# Fitting a minibinder to a Burkholderiales antitermination protein

The binding site on this antitermination protein from Burkholderiales posed a problem of mixed chemistry. Its helices exposed aromatic and aliphatic side chains among glutamines, histidines, lysines and arginines, so a partner had to cover nonpolar surface while accommodating polar and charged neighbours.

Target sequence: MARIEWVRQRLENWARWTTQRSEGALGYPKQSAFARLAGRGRRADTVIPIDSVDASLTDDAVQALRWERPHLYLTLVHIYVQGSDIKRTAVKLCKAESTIKAHLEQADQALAMWFRDRARLADEVRQRAAGGFTT

Starting minibinder, 73 residues: SSSLSLLEILALVLAEAERRRGRDGRGYIIEALREFDRAAEAAENGGEDAVIAVLDDVLSEDDIREFERLASA

The two are predicted to dock like this:
């Protein structure tokens, strides 16, 4: 039902990261590389610098979703990357608006789980390395 | 496969094709969405021949074969 705010923020960061090259009507790589080092070459939308490490991690999660839950992936890229609203996305994907809303909620849950599982695995690796005695 | 429409299969094939062609590796999603919109507009306005022209412009023969495989499954 409810959207997950911290997932939304990571997806917005990911979407900005994904589109900075393809939106490059002005910012092609030579100048854009300098702009990325300085935090951003684009205008007002760069008040918060893009976190490229987190965006890359979020992209891993979205690509896993593409293979396992393609309906959710398609909804995410239309909403976040293309910037379509729910109504337009429903038309493009031939779904009811309520289905698109449900897909967004399901995508939030799936991504939250993906991030949680990854964090848990990292903790387990750290604990095994710190434990030393489990052999 | 029975849960995916032809348009959804097309969108996924375009996404994969652009991912393979992307020199930077990150801009492929928006490019695939633009080509999807072109194909959808072509279907609406110009019919099958217009769609084929868009697909020929953006997909390799291997990509088209994969689309046909998924659409037939």
């Amino acid at each position: 039902m409810a959207r997950i705010e911290w997932v939304r923020q990571r997806l917005e960061n990911w979407a900005r990261w994904t589109t900075q090259r393809s939106e490059g009507a002005l910012g092609y790589p030579k100048q854009s590389a300098f702009a990325r080092l300085a935090g951003r070459g684009r205008r007002a939308d760069t008040v918060i610098p893009i976190d490229s490490v987190d965006a890359s991690l979020t992209d891993d999660a979205v690509q896993a979703l593409r293979w396992e839950r393609p309906h959710l992936y398609l909804t995410l890229v239309h909403i976040y990357v293309q910037g379509s609203d729910i109504k337009r996305t429903a038309v493009k994907l031939c779904k009811a608006e309520s289905t698109i809303k449900a897909h967004l909620e399901q995508a939030d849950q799936a991504l939250a789980m993906w991030f949680r599982d990854r964090a848990r695995l990292a903790d387990e690796v750290r604990q095994r390395a710190a434990g030393g005695f489990t052999t | 496969s029975s849960s995916l429409s032809l348009l959804e299969i097309l969108a996924l094939v375009l996404a994969e094709a652009e991912r393979r062609r992307g020199r930077d590796g990150r801009g492929y999603i928006i490019e695939a969405l633009r080509e999807f919109d072109r194909a959808a507009e072509a279907a609406e306005n110009g019919g099958e021949d217009a769609v084929i022209a868009v697909l020929d412009d953006v997909l390799s023969e291997d990509d088209i074969r994969e689309f046909e495989r998924l659409a037939s499954a």

Every structure and every verdict on binding came from prediction, not measurement.

Initially, binder L4 and L12 lay against the target patch spanning P70 to L74, while I29, I30 and L33 of binder helix 2 covered the surface around target W14, V77 and V81. Binder E8, E16 and D37 formed salt bridges with target K95, R66 and K92, respectively. Each variant was made from the working design, the best obtained up to that point.

## 1. L7A+A11S

In binder helix 1, L7 grazed target K92 and C94, and A11 grazed target L74. With L7A+A11S, predicted binding moved downward. The variant could not be placed reliably, so no contacts explained the loss, although both replacements reduced nonpolar character.

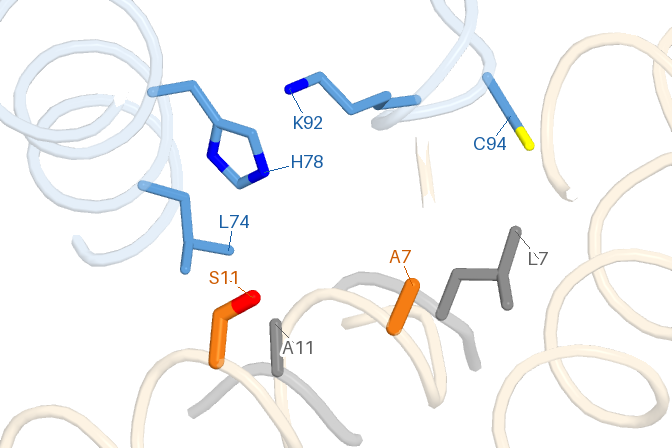
L7A+A11S, with old side chains in gray, new ones in orange, and target L74, H78, K92 and C94 in blue. The close-ups each come from a single predicted structure, whose polar contacts are dashed; a bond that most other predictions lack is treated as absent in the text.

## 2. L4M

L4, in the binder's opening loop, rested on target P70 and H71. All told, the L4M variant was predicted to bind more weakly. Its position on the target was uncertain, but branched leucine may have fitted this patch better than flexible methionine.

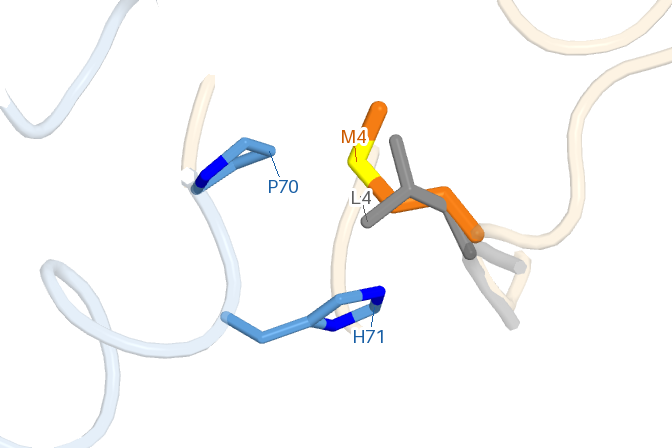
L4M beside target P70 and H71.

## 3. G25F

Binder G25, in the loop before helix 2, had no lasting target contact. The G25F replacement decreased predicted affinity. No dependable binding geometry emerged; possibly the loop relied on backbone angles that glycine adopts most easily.

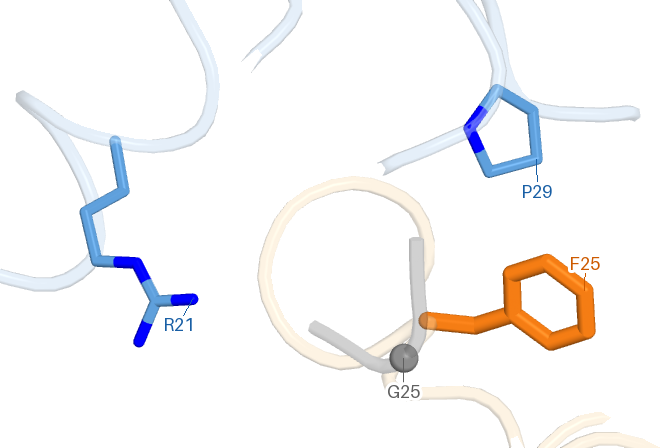
G25F with target R21 and P29.

## 4. A15L+R34P

Binder A15 in helix 1 only brushed target Y73, and R34 in helix 2 had no regular partner. The predicted effect on binding was downward. The modelled complex was too uncertain to interpret. Proline, lacking a backbone amide hydrogen, could have disrupted helix 2, but its effect was not separable from that of A15L.

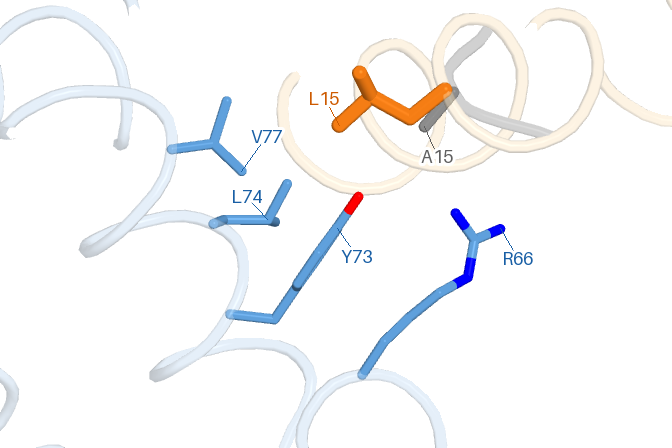
A15L with target R66, Y73, L74 and V77.

## 5. D24G+G25S+L70R

Binder loop residues D24 and G25, like L70 in helix 4, made no consistent target contact. Overall, this variant was predicted to bind more weakly, and the starting sequence remained the working design. No trustworthy arrangement was found, leaving altered loop geometry as only a conjecture.

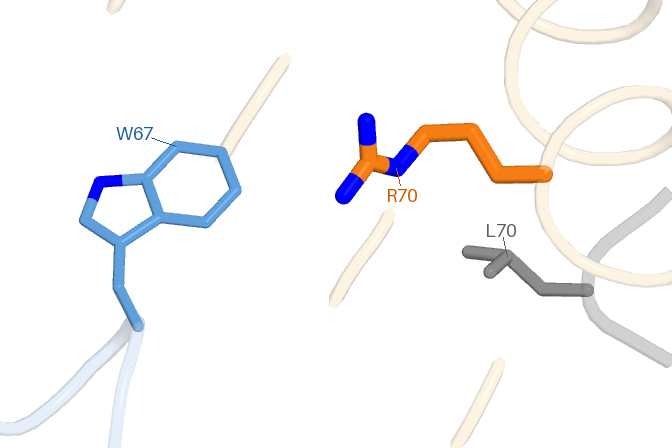
L70R near target W67, with the variant superimposed on the earlier design's pose.

## 6. R19F+D57E

R19 in binder helix 1 held its positive charge near target R66, whereas D57 in helix 3 did not engage the target. Together, the replacements greatly increased predicted affinity, and both entered the working design. Binder F19 packed against target Q63, while E57 still had no partner. Relief of repulsion between the arginines was the likeliest reason, although neither replacement was tested alone.

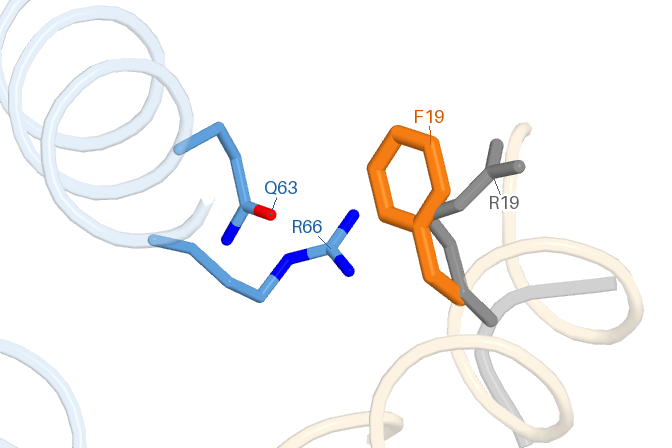
R19F with target Q63 and R66.

## 7. A15I

The methyl group of binder A15 just reached target R66 and Y73. With A15I, predicted binding moved upward, and the replacement was carried forward. I15 packed against target Y73, suggesting that isoleucine filled space left open by alanine.

The wider interface also shifted. Binder L7 met target C94, binder I30 met target Q82, and binder R26 hydrogen-bonded to the backbone of target W17. Binder F19, Y28 and L33 lost contacts with target Q63, D59 and V81, respectively, so the F19 packing appeared dispensable.

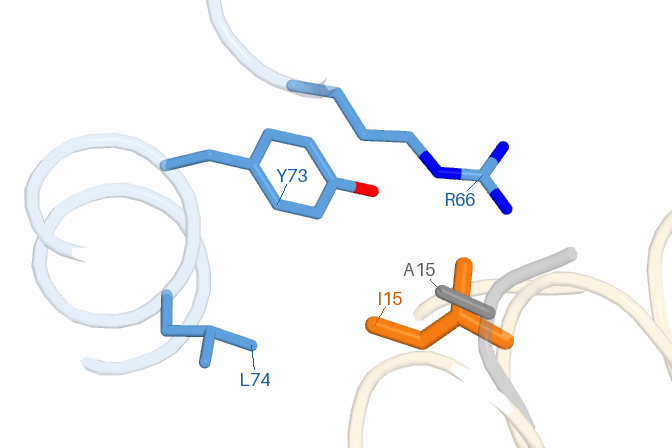
A15I with target R66, Y73 and L74.

## 8. S3A+E16Q+F36H

Binder loop residue S3 skimmed target H71, E16 paired with target R66, and F36 in helix 2 lay on target H78. On balance, the variant was predicted to bind about as well and was not kept.

The binder A3 backbone hydrogen-bonded to target K95, Q16 held target R66 through a hydrogen bond, and H36 packed against target K92. Binder S5 and E8 gained contacts with target L93, but E8 lost its hydrogen bond to target H71. Gains and losses may have cancelled.

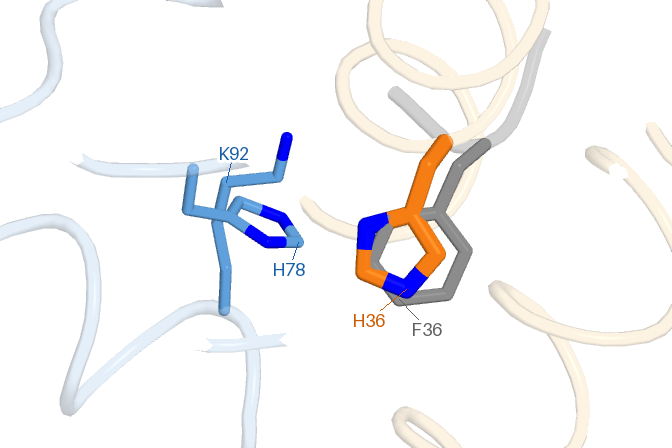
F36H with target H78 and K92.

## 9. I15F+E16D+I29L

Binder I15 contacted target Y73, E16 bridged to target R66, and I29 sat among target W14, V77 and V81. These replacements sharply decreased predicted affinity and were discarded.

Binder F15 spread across target Y73, L74 and V77, and L29 kept the partners of isoleucine, but the shorter D16 scarcely reached target R66. Binder R26 also lost its hydrogen bond to target W17. The missing salt bridge or crowding by the new ring could have contributed.

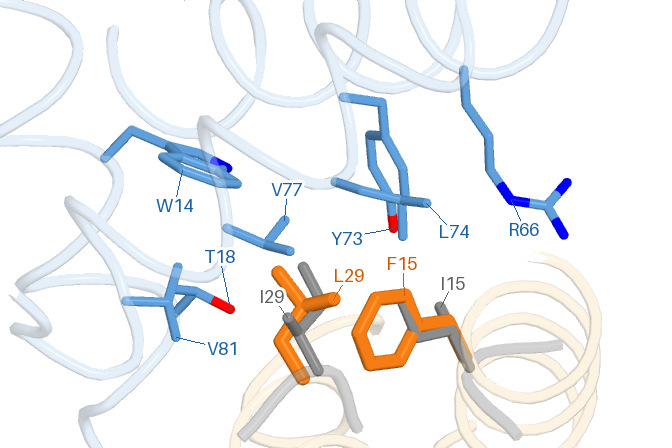
I15F+I29L with target W14, R66, Y73, L74, V77 and V81.

## 10. L12M+F36Y

Binder L12 lay against target Y73 and L74, and F36 against target H78. Modelled binding shifted downward, so the working design stood. Binder M12 additionally reached target R66 and P70, while Y36 exchanged ring packing for a hydrogen bond to the target K92 backbone. Binder L7 lost target C94. The added contacts perhaps failed to repay the lost packing and the cost of ordering methionine.

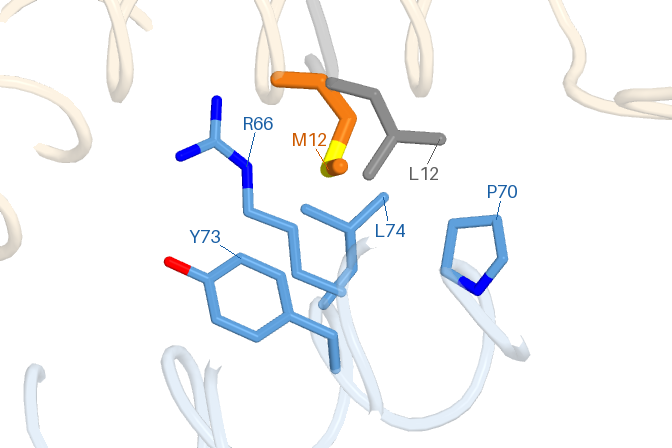
L12M with target R66, P70, Y73 and L74.

## 11. A43Y

A43 in binder helix 2 had no persistent target contact. All told, the A43Y variant was predicted to bind much as before and was set aside. Tyrosine found no partner either, suggesting that the position lay outside the interface.

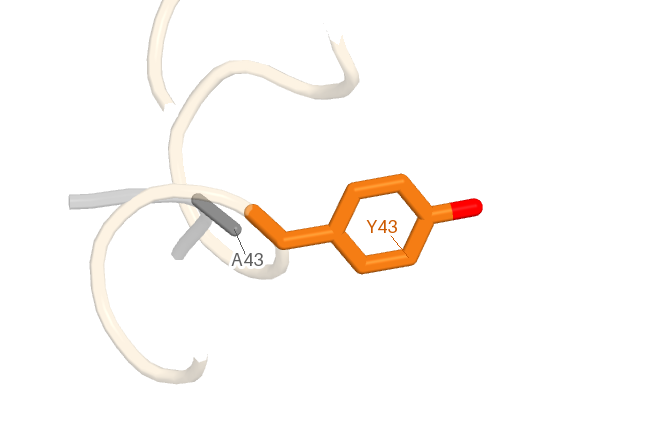
A43Y, with no target residue near enough to draw.

## 12. I15M+E16D+I29Y

Binder I15 and E16 engaged target Y73 and R66, respectively, while I29 occupied the target's W14, V77 and V81 patch. The combination greatly decreased computed affinity and was rejected.

Binder M15 touched target Y73 and V77, and Y29 lost target V81 while hydrogen-bonding to target D59 and Q63. Binder D16 retained the salt bridge this time, so its loss could not explain both E16D variants. Binder L4, L7 and I30 all shed contacts, suggesting that the new side chains disturbed the seating of the helices.

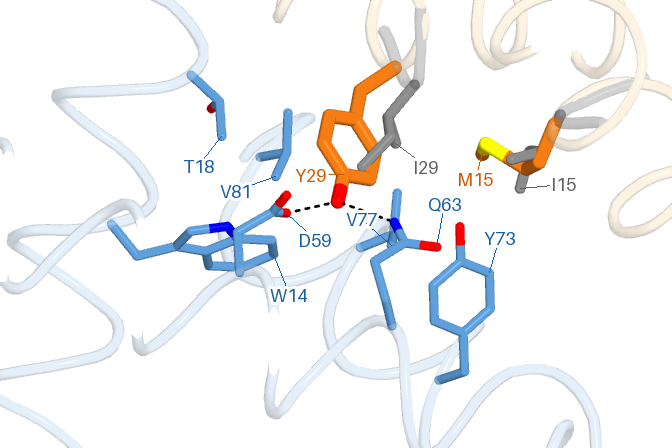
I15M+I29Y with target W14, D59, Q63, Y73, V77 and V81.

## 13. S3N+G27Y+I29Y

Binder S3 and helix 2 residue G27 lightly touched target H71 and T18, respectively, and I29 lay on target W14, V77 and V81. Predicted binding moved steeply downward, and nothing was retained.

Binder N3 made no lasting contact, Y27 packed along target T19, Q20 and R21 and hydrogen-bonded to their backbone, and Y29 bonded to target Q63 but again left V81. Tyrosine was plausibly too bulky at position 29, though it was never tested alone.

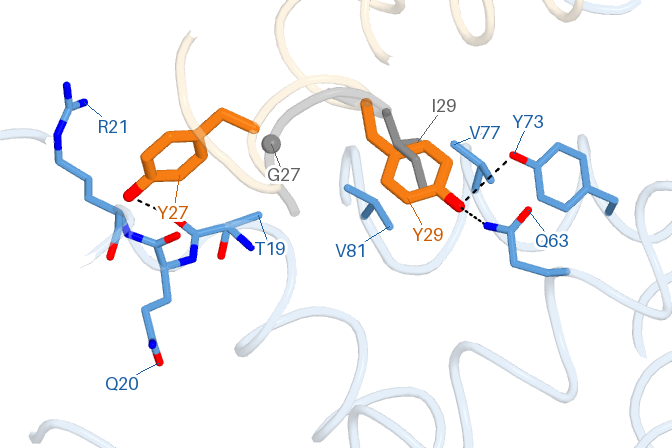
G27Y+I29Y with target T19, Q20, R21, Q63, Y73, V77 and V81.

## 14. L7N+A40F+L70R

Binder L7 rested on target C94, while A40 in helix 2 and L70 had no stable partners. Taken together, the variant was predicted to bind more strongly and became the working design.

Binder N7 kept the C94 contact and hydrogen-bonded to the target K92 backbone, and F40 covered target V91 and K92. Binder S5 and E8 gained contacts with target L93, as did binder F36 with target K92. Binder R70 remained unengaged. A closer grip on this end of the target helix probably explained the gain, though no single replacement could be credited.

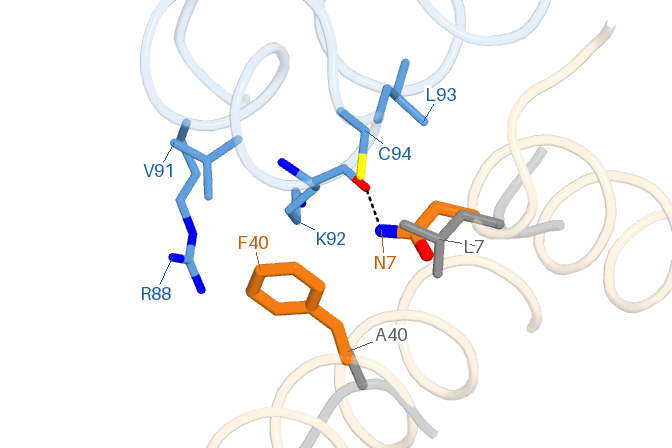
L7N+A40F with target R88, V91, K92, L93 and C94.

## 15. S2P

The backbone of binder loop residue S2 hydrogen-bonded to target H71. The S2P replacement left predicted affinity essentially unaltered and was not adopted. Proline packed against the same histidine, apparently an even trade.

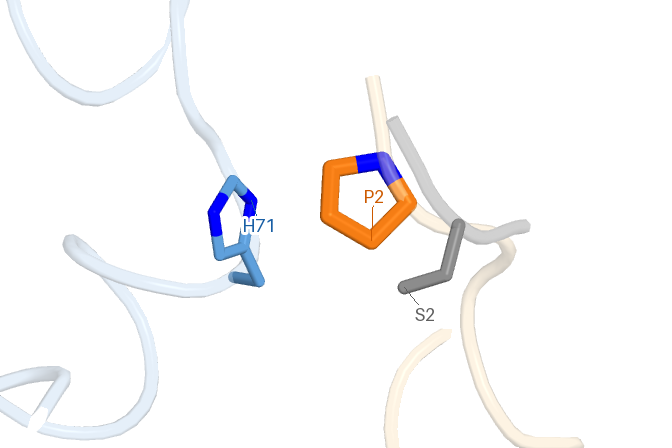
S2P beside target H71.

## 16. E41Q

E41 in binder helix 2 formed a salt bridge with target R88. Predicted binding showed no clear movement with E41Q, and glutamate stayed. Q41 lost the pairing, while binder F36 gained target L93. The bridge may have been worth little, as is common for ion pairs exposed to water.

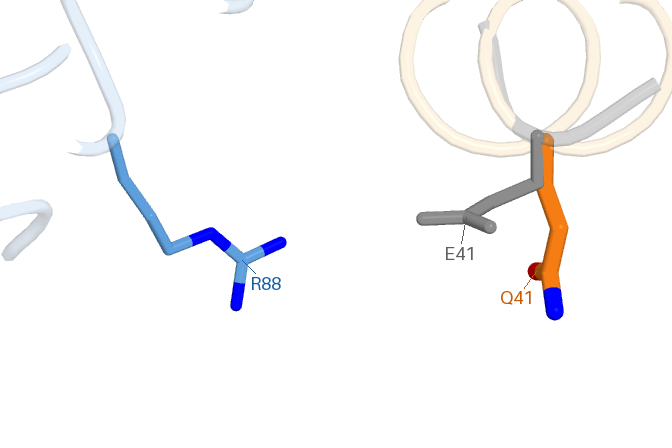
E41Q with target R88.

## 17. I52R

I52 in binder helix 3 had no regular target partner. Overall, the I52R variant was expected to bind about equally and was not kept. Arginine also stayed unengaged, and the lost packing of binder R26 on target T18 and binder F36 on target H78 seemed to cost little.

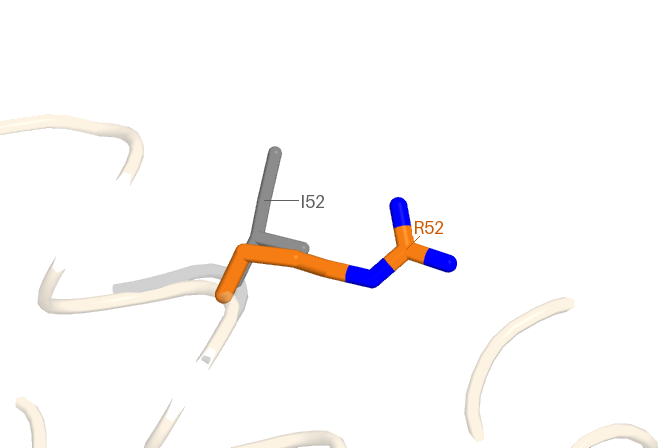
I52R, with no target residue within drawing distance.

## 18. E35D

E35 in binder helix 2 made no sustained target contact. Shortening it to aspartate did not appreciably alter modelled affinity, and the working design stood. D35 likewise had no partner, which probably explained the tolerance, although binder F36 again left target H78.

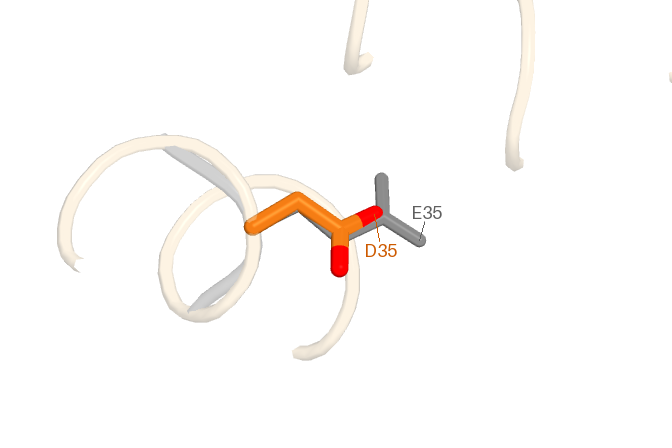
E35D, with no target residue close enough to show.

## 19. S2P+A11Q

Binder S2 bonded through its backbone to target H71, and A11 grazed target L74. Predicted binding stayed roughly level, and neither replacement was adopted. Binder P2 packed against target H71, and Q11 hydrogen-bonded to target H78 and the K92 backbone. Binder F36 and F40 lost packing on H78 and K92, respectively, so the new bonds may merely have displaced existing contacts.

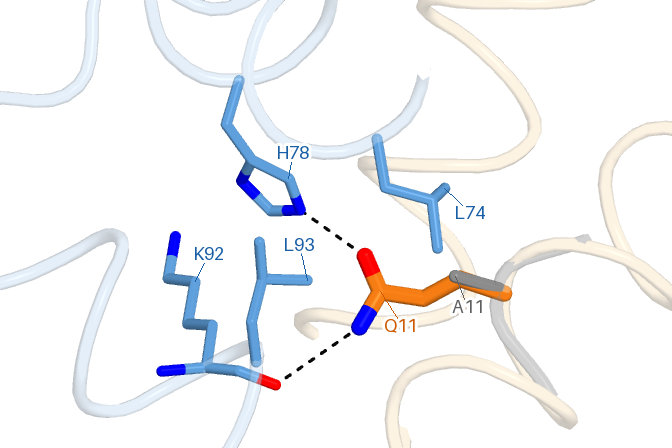
A11Q with target L74, H78, K92 and L93.

## The final design and the preferences of the site

The best design was variant 14, which carried L7N+A15I+R19F+A40F+D57E+L70R relative to the start. It was predicted to bind far more strongly than the starting design, through a confidently modelled interface.

Final sequence: SSSLSLNEILALVLIEAEFRRGRDGRGYIIEALREFDRAFEAAENGGEDAVIAVLDEVLSEDDIREFERRASA

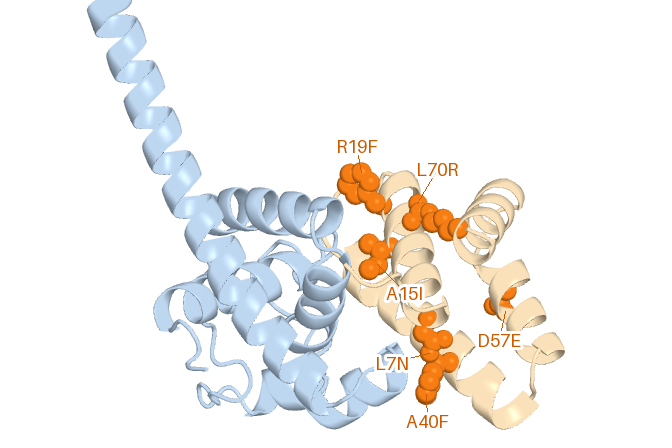
The final complex, with the target in pale blue, the binder in pale orange, and side chains differing from the start as orange spheres.

The predictions favored a core of branched aliphatic binder residues: L4 on target P70 and H71, L12 and I15 around target Y73, and I29, I30 and L33 across target W14, V77, H78 and V81. Around this core, binder E8, E16 and D37 retained their pairings with target K95, R66 and K92, and an uncharged residue was apparently preferred at binder position 19. Near target K92, the favored combination was a small hydrogen-bonding side chain at binder position 7 with phenylalanines at 36 and 40. Only A15I was shown to help on its own.

The predictions argued against methionine at binder position 4 and against replacing G25. Less directly, because these came in combinations, they disfavored a positive charge beside target R66, aspartate at binder position 16, phenylalanine or methionine at 15, tyrosine at 29, and proline within helix 2. Extra hydrogen bonds were not sufficient in themselves; the modelled site appeared to reward additions that left its nonpolar core well seated.